The target was bacterial isopentenyl-diphosphate Delta-isomerase.

Here is its sequence: MVSFENDQLILVNNEDVSVGKMAKIECHLGSGHLHRGFSVFVFNAAGEVLLQRRSASKMLWPLYWSNACCSHPRYGESDTSAAHRRLREELGIRAELDFIYKFVYRAEYENIGVEHEMCSVWIGMAEAADVRVNENEISDWKFVSMDKLEKDLKTSPDTFTPWMKLEWLRLKNEFATLCPPRWQKRHES

And here is the starting minibinder: PPELNLLLDVLIDPKYRIGKDQLRAFFEIVEAYKKREGREVTATEFIDALAAEAEKRLENGEITEEEAEKTYKFFKLLLGSKLT

The predicted pose of the binder on its target:
């Protein structure tokens, strides 16, 4: 019989103070437990946004479109280290990441499981040529223009993960000059 | 305990694909088990008990190797990166 190891996540209060650790599976049962997480948005030089389609084998939100990378630091791991680690593991991308903001959200998947996260949001740059997807975790990916993304969010909102919709709205409304990180230079003339 | 037998029967049933149906059953049955025990029981403890029961059934010829592998595959998804 194979022994199973389970990641221990960082439990936090609403002030993002660590209050302990908990196995990943436990964090997502029932009503959930507030833990640290992160979301990474990736742009290319053309200002397009990298989207992933979650694998059919993902247990929560399978086949949903989402931002480049979302995951959790392990207990004892920094948000920065975890974000770079998962970006490499899921997409093969090695990019500088800029922290933008942090927020708490809670989302239920079909009364099956819950994400309840103190989520840090990060931005980086990469090109399609840099992408090497882990097919065990990602079923599809694409770069789309910001206009195309906005249109798709209006016409097919339920095909996107709930956290991406919250995060994109805030990035667009409050951090537009950083989306992409070099957006201001491209639009100055 | 009846929750272990119930979940194993769901996991090996060819009607249920590994995914949403099994995950829903897992969460519901784990919550029922915790309630019946009246103590803090972790999902990891429950998974370990299920793995032990599956191994016992395999050794006794009560399930096939394919059925046992389906069960282990489900545990790998629950405990790995594919949960989320």

Nobody measured binding here; every structure and every effect that follows was computed by a structure prediction model.

Our first mutant was Lys20Met/Val30Glu, both in the binder's second helix. Lys20 lay against the target's Tyr109, Glu110 and Ile112 and formed a salt bridge with Glu110, while Val30 only grazed the target's Leu29. For this variant, we'd expect binding to be far weaker than that of the starting design, which remained our reference, the best design so far. No reliable pose emerged. Losing the salt bridge was a plausible cause, though the two edits could not be separated.

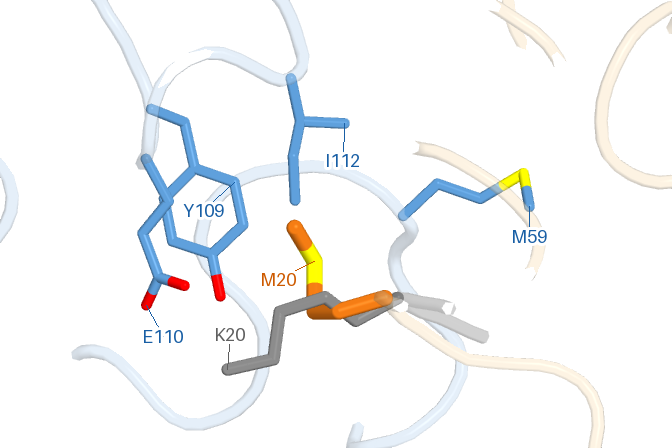
Lys20Met laid onto the earlier design's pose, with the old side chain gray, the new one orange, and target residues Met59, Tyr109, Glu110 and Ile112 blue. Each close-up shows one of several predicted models, with close polar atoms joined by dashes; only those that persist from model to model count as bonds in the text.

Next came Phe27Val/Ser81Asn. Phe27, in helix 2, rested on the target's Ile25, Leu29 and Ile112; Ser81, in the binder's C-terminal tail, made a backbone hydrogen bond to target Lys58 and a hydrogen bond to Glu137. Predicted binding after these edits was stronger, and this mutant became the reference. Val27 hardly reached the target, while Asn81 kept the backbone bond and settled against target Arg86 and Glu137. Among other shifts, binder Lys20 gained a hydrogen bond to target Tyr109. The binder may have seated itself better, but neither edit could take the credit alone.

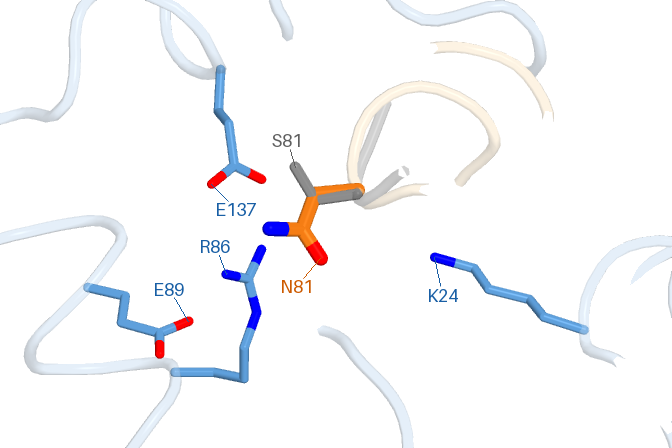
Ser81Asn with target residues Lys24, Arg86, Glu89 and Glu137.

Leu79Asp changed a helix 4 residue that touched the target's Phe4 and Ile25. The change was predicted to hurt binding badly, and the reference stood. Asp79 only brushed Phe4, and the binder's Phe74 and Phe75 lost their contacts with target Met59 and Phe4, respectively. A carboxylate is costly to strip of water, so it probably suited this greasy patch poorly.

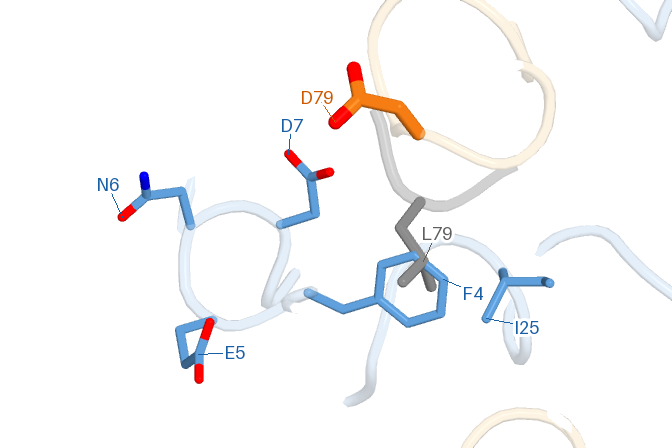
Leu79Asp with target residues Phe4, Glu5, Asn6, Asp7 and Ile25.

Then we had Phe75Ser/Leu83Lys. Phe75, in helix 4, leaned on target Phe4; Leu83, in the tail, sat among target Lys24, Ile25 and Met59 and shared a backbone hydrogen bond with Leu60. In this variant, modelled recognition of the target was far poorer than in the reference, and both edits were dropped. The model could not place the binder with confidence. Each edit removed a hydrophobic side chain from the interface, and either could have been responsible.

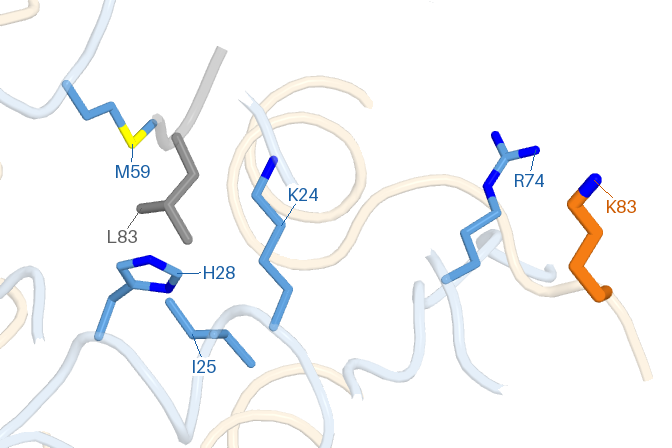
Leu83Lys laid onto the earlier design's pose, with target residues Lys24, Ile25, His28, Met59 and Arg74.

Lys20Asp took us back to the helix 2 lysine, which now hydrogen-bonded to target Tyr109 as well as pairing with Glu110. In this model, the edit appeared to leave the binder much worse at binding the target, so the lysine stayed. There was no dependable pose to inspect, but putting a negative charge beside that glutamate likely turned attraction into repulsion.

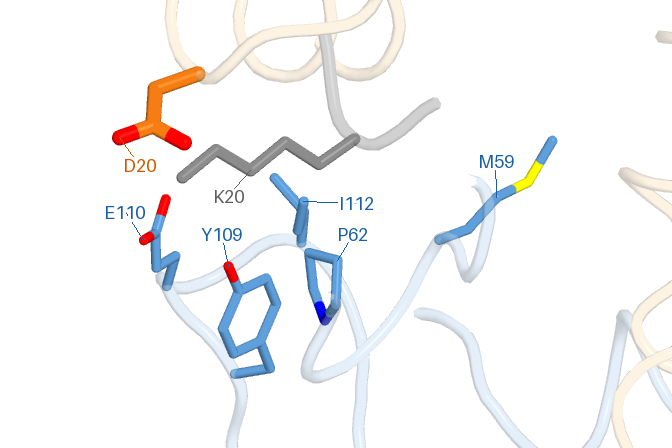
Lys20Asp laid onto the earlier design's pose, near target residues Pro62, Tyr109, Glu110 and Ile112.

Phe75Tyr/Asn81Lys altered the helix 4 ring that met target Phe4 and the tail residue lying against target Arg86 and Glu137. Upon these edits, the complex was predicted to form far less readily, and neither was kept. The binder's placement became uncertain. The added hydroxyl may have been awkward to bury, or the lysine may have been repelled by the target's Arg86; this pair could not tell us which.

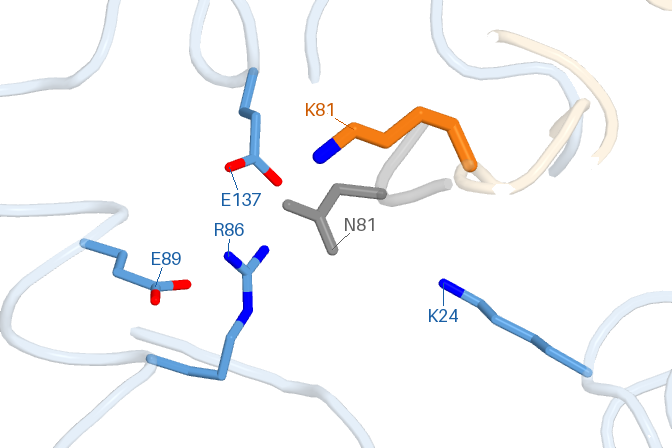
Asn81Lys laid onto the earlier design's pose, with target residues Lys24, Arg86, Glu89 and Glu137.

Leu23Gln replaced a helix 2 side chain nestled against the target's Met59 and Ile112. For this variant, we'd expect binding to be much weaker than the reference's, so the edit was set aside. No convincing complex came out. Glutamine is close to leucine in size, which suggested that the trouble was a polar amide facing nonpolar partners.

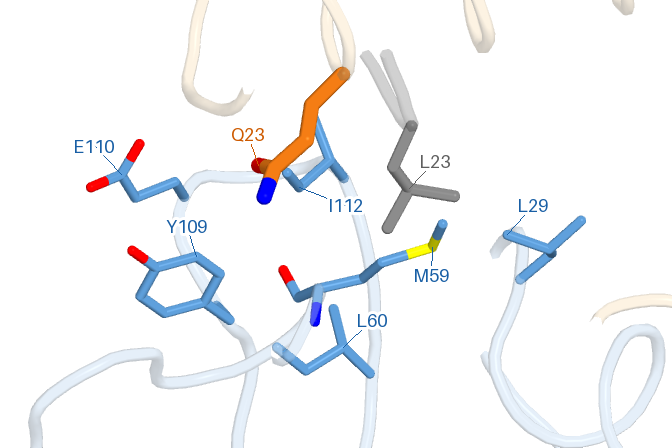
Leu23Gln laid onto the earlier design's pose, near target residues Leu29, Met59, Leu60 and Ile112.

Thr42Leu fell in the loop before helix 3, where the threonine just skimmed target Glu26. Computed binding after the edit was about the same, and the reference did not change. Leu42 made fuller contact with that glutamate, but a hydrocarbon presumably had little to gain from a charged partner.

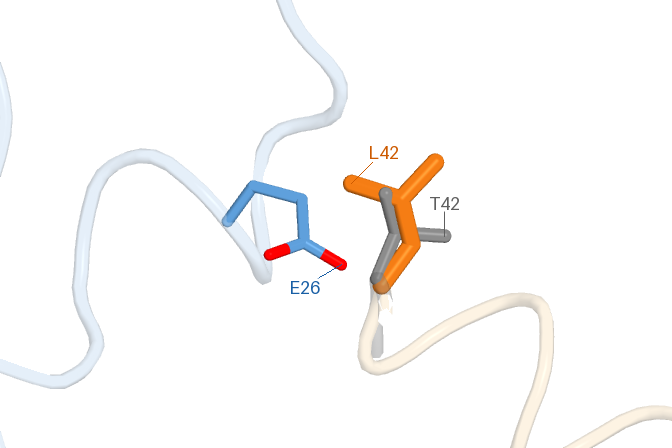
Thr42Leu with target residue Glu26.

One residue along was Ala43Lys, at the start of helix 3. The alanine sat against target Ile25 and made a backbone hydrogen bond to Glu26. The change hurt predicted binding severely and was discarded. With no trustworthy pose, we could only infer that a long, charged side chain did not fit where the binder's backbone came so close to the target.

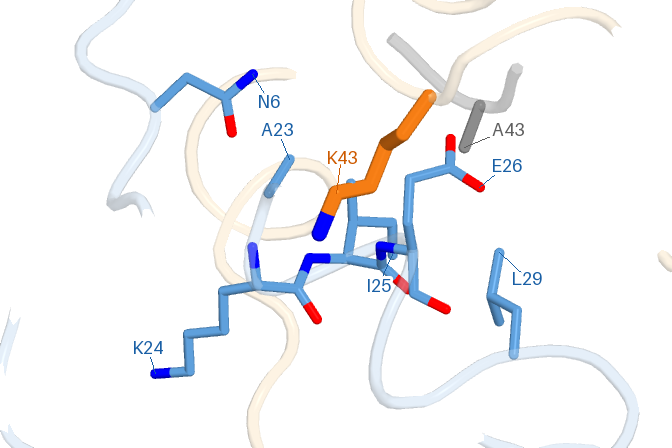
Ala43Lys laid onto the earlier design's pose, near target residues Asn6, Ala23, Ile25 and Glu26.

Val30His changed a helix 2 residue that by then had no consistent contact with the target. In this variant, predicted recognition of the target was improved over the reference, and the edit was carried forward. His30 found no steady partner either, and binder Thr84 lost a backbone hydrogen bond to target Lys58. The contacts did not explain this gain.

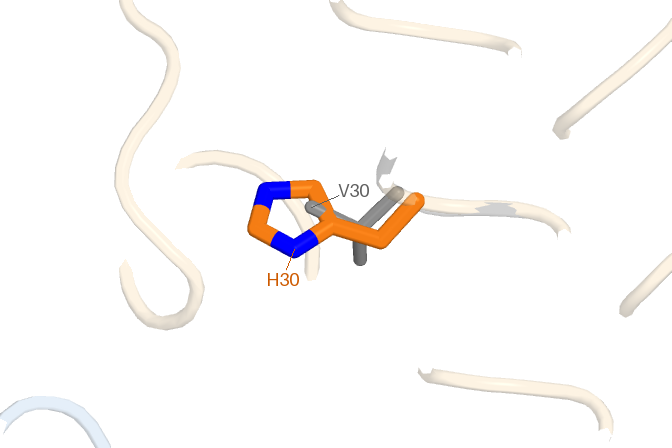
Val30His, with no target residue close enough to be drawn.

Thr84Trp brought us to the tip of the tail. Thr84 touched the target's Lys24, His28 and His72, with a hydrogen bond to Lys24 and a backbone one to Arg54. In this model, the edit appeared to leave the binder far worse at binding, and threonine was retained. Trp84 spread over target Lys24, Ile25, His28, Met59 and Leu60 but made neither hydrogen bond, and the binder's Leu23 and Leu79 lost touch with target Leu60 and Ile25, respectively. Despite some new contacts elsewhere, the big ring seemed to compete for surface the binder already used.

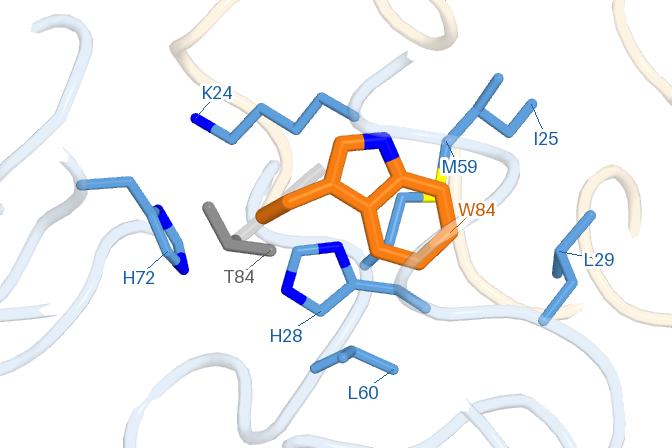
Thr84Trp with target residues Lys24, Ile25, His28, Met59, Leu60 and His72.

With Leu23Phe we returned to helix 2, where the leucine contacted target Met59, Leu60 and Ile112. Upon this edit, the complex was predicted to form more readily, making this mutant the reference. Phe23 kept those partners and also reached the target's Ile25 and Leu29. The larger, flat side chain probably filled this hydrophobic hollow more completely.

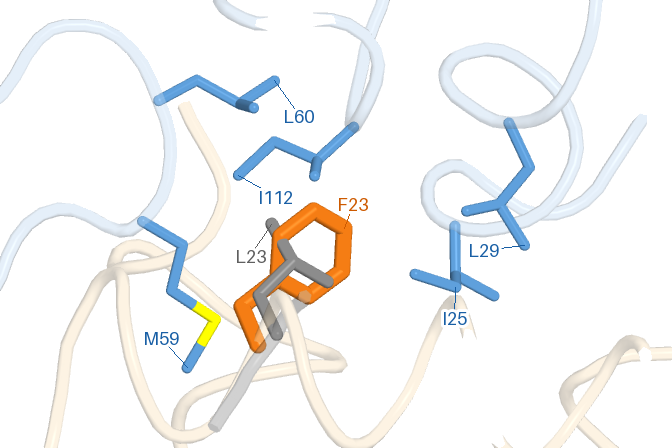
Leu23Phe with target residues Ile25, Leu29, Met59, Leu60 and Ile112.

Phe23Ile then replaced that same ring, which spanned the target from Ile25 and Leu29 to Met59, Leu60 and Ile112. For this variant, we'd expect binding to be far weaker than the reference's, so phenylalanine stayed. Ile23 held only Met59 and Ile112, and binder Lys20 lost its hydrogen bond to target Tyr109. Being hydrophobic was apparently not enough; reach and shape seemed to matter too.

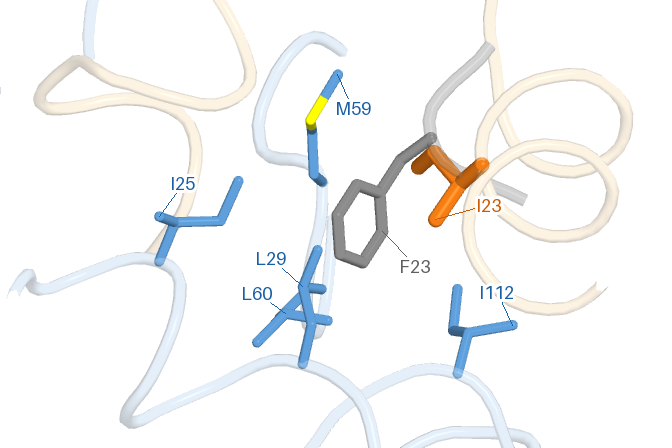
Phe23Ile with target residues Ile25, Leu29, Met59, Leu60 and Ile112.

Thr42Lys revisited the loop threonine, which now rested on target Glu26. Predicted binding after the edit was essentially unchanged, and so the reference held. Lys42 touched the same glutamate without forming a salt bridge, and binder Thr44 lost a hydrogen bond to target Asn6. With threonine, leucine and lysine faring alike, this position seemed to ask little of its side chain.

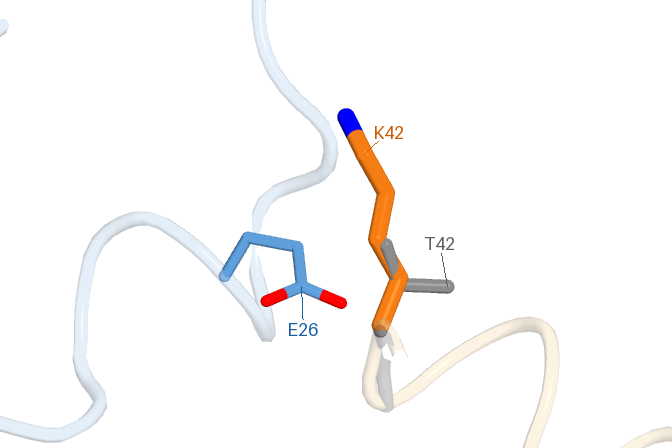
Thr42Lys with target residue Glu26.

Leu83Ile exchanged isomers in the tail, where the leucine met target Lys24, Ile25, His28 and Leu60 and bonded to the backbone of Leu60. The change was predicted to hurt binding and was not adopted. Ile83 preserved everything except the contact with target Ile25. Branching nearer the backbone may have kept the side chain from reaching it.

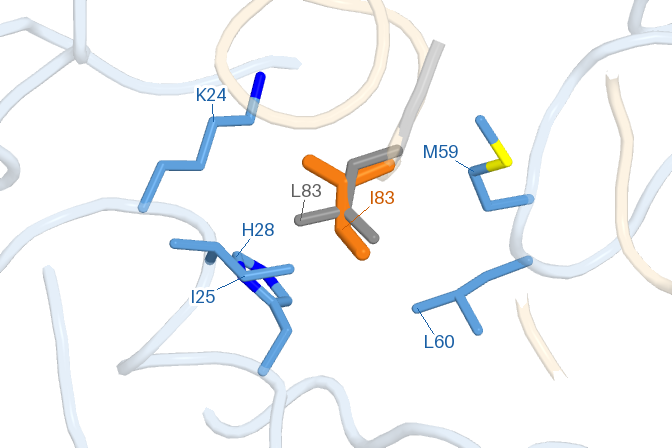
Leu83Ile with target residues Lys24, Ile25, His28, Met59 and Leu60.

Leu77Asp sat in helix 4, where the leucine made only glancing contact with target Met59. In this variant, modelled recognition of the target was better than in the reference, which it replaced. Asp77 stayed just as marginal, so the contacts offered no explanation. Possibly a charged residue simply suited a mostly exposed position.

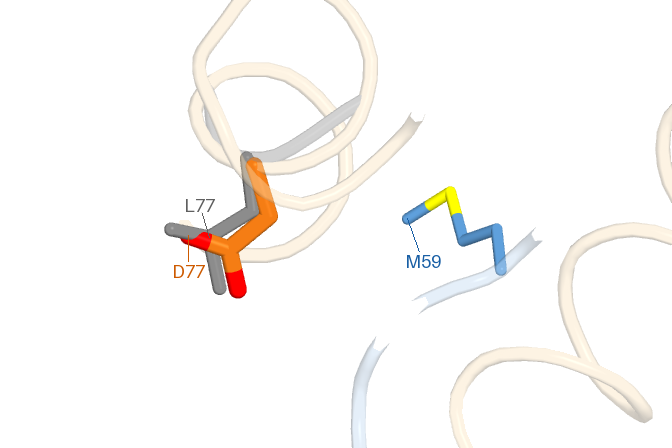
Leu77Asp with target residue Met59.

A turn earlier in that helix, Phe74Met replaced a ring pressed against target Met59. In this model, the edit appeared to leave the binder much worse at binding the target, and it was left out. No well-defined pose was found. A flexible methionine may have been unable to supply the broad, rigid face that an aromatic ring offers.

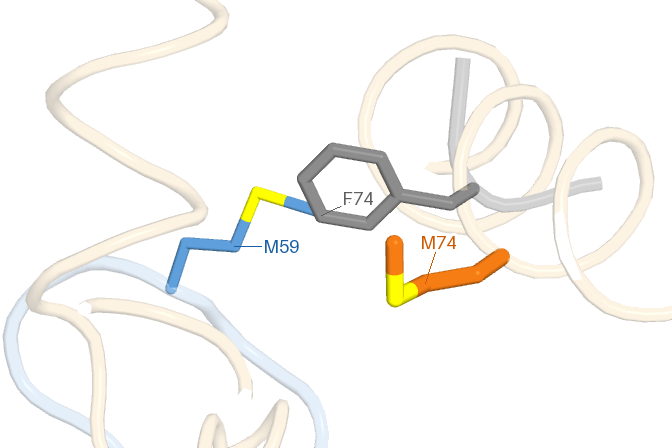
Phe74Met laid onto the earlier design's pose, with target residue Met59.

The best design overall therefore carried Leu23Phe/Phe27Val/Val30His/Leu77Asp/Ser81Asn. It was predicted to bind far better than the start, with a confidently modelled interface.

Here is its sequence: PPELNLLLDVLIDPKYRIGKDQFRAFVEIHEAYKKREGREVTATEFIDALAAEAEKRLENGEITEEEAEKTYKFFKDLLGNKLT

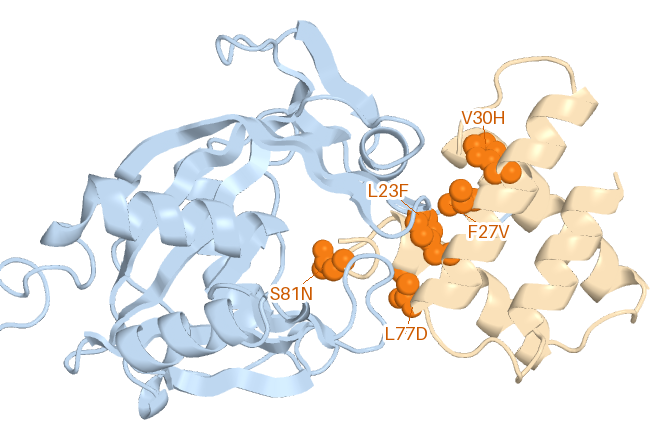
The whole final complex, with the target pale blue, the binder pale orange, and the side chains that differ from the start as orange spheres.

So what did this target want from a binder? The predictions favored well-fitted hydrophobic side chains over the target's Ile25, Leu29, Met59, Leu60 and Ile112, and over its Phe4. On the binder, that meant phenylalanine at 23 and 74 and leucine at 79 and 83. The binder's Phe75 and Leu78 shared that surface, though neither was tested alone. The predictions also favored lysine at binder position 20, facing target Tyr109 and Glu110, a small residue at 43, and a tail hydrogen-bonded along the target and ending in a compact, polar threonine. Val27 and Asn81 were favored as a pair, position 42 was tolerant, and the peripheral positions 30 and 77 did better with histidine and aspartate.

The things to avoid, by these predictions, were polar or charged side chains on the hydrophobic patches, an acid opposite the target's Glu110, bulk at binder positions 43 and 84, and even mild changes of shape away from the favored residues at 23, 74 and 83.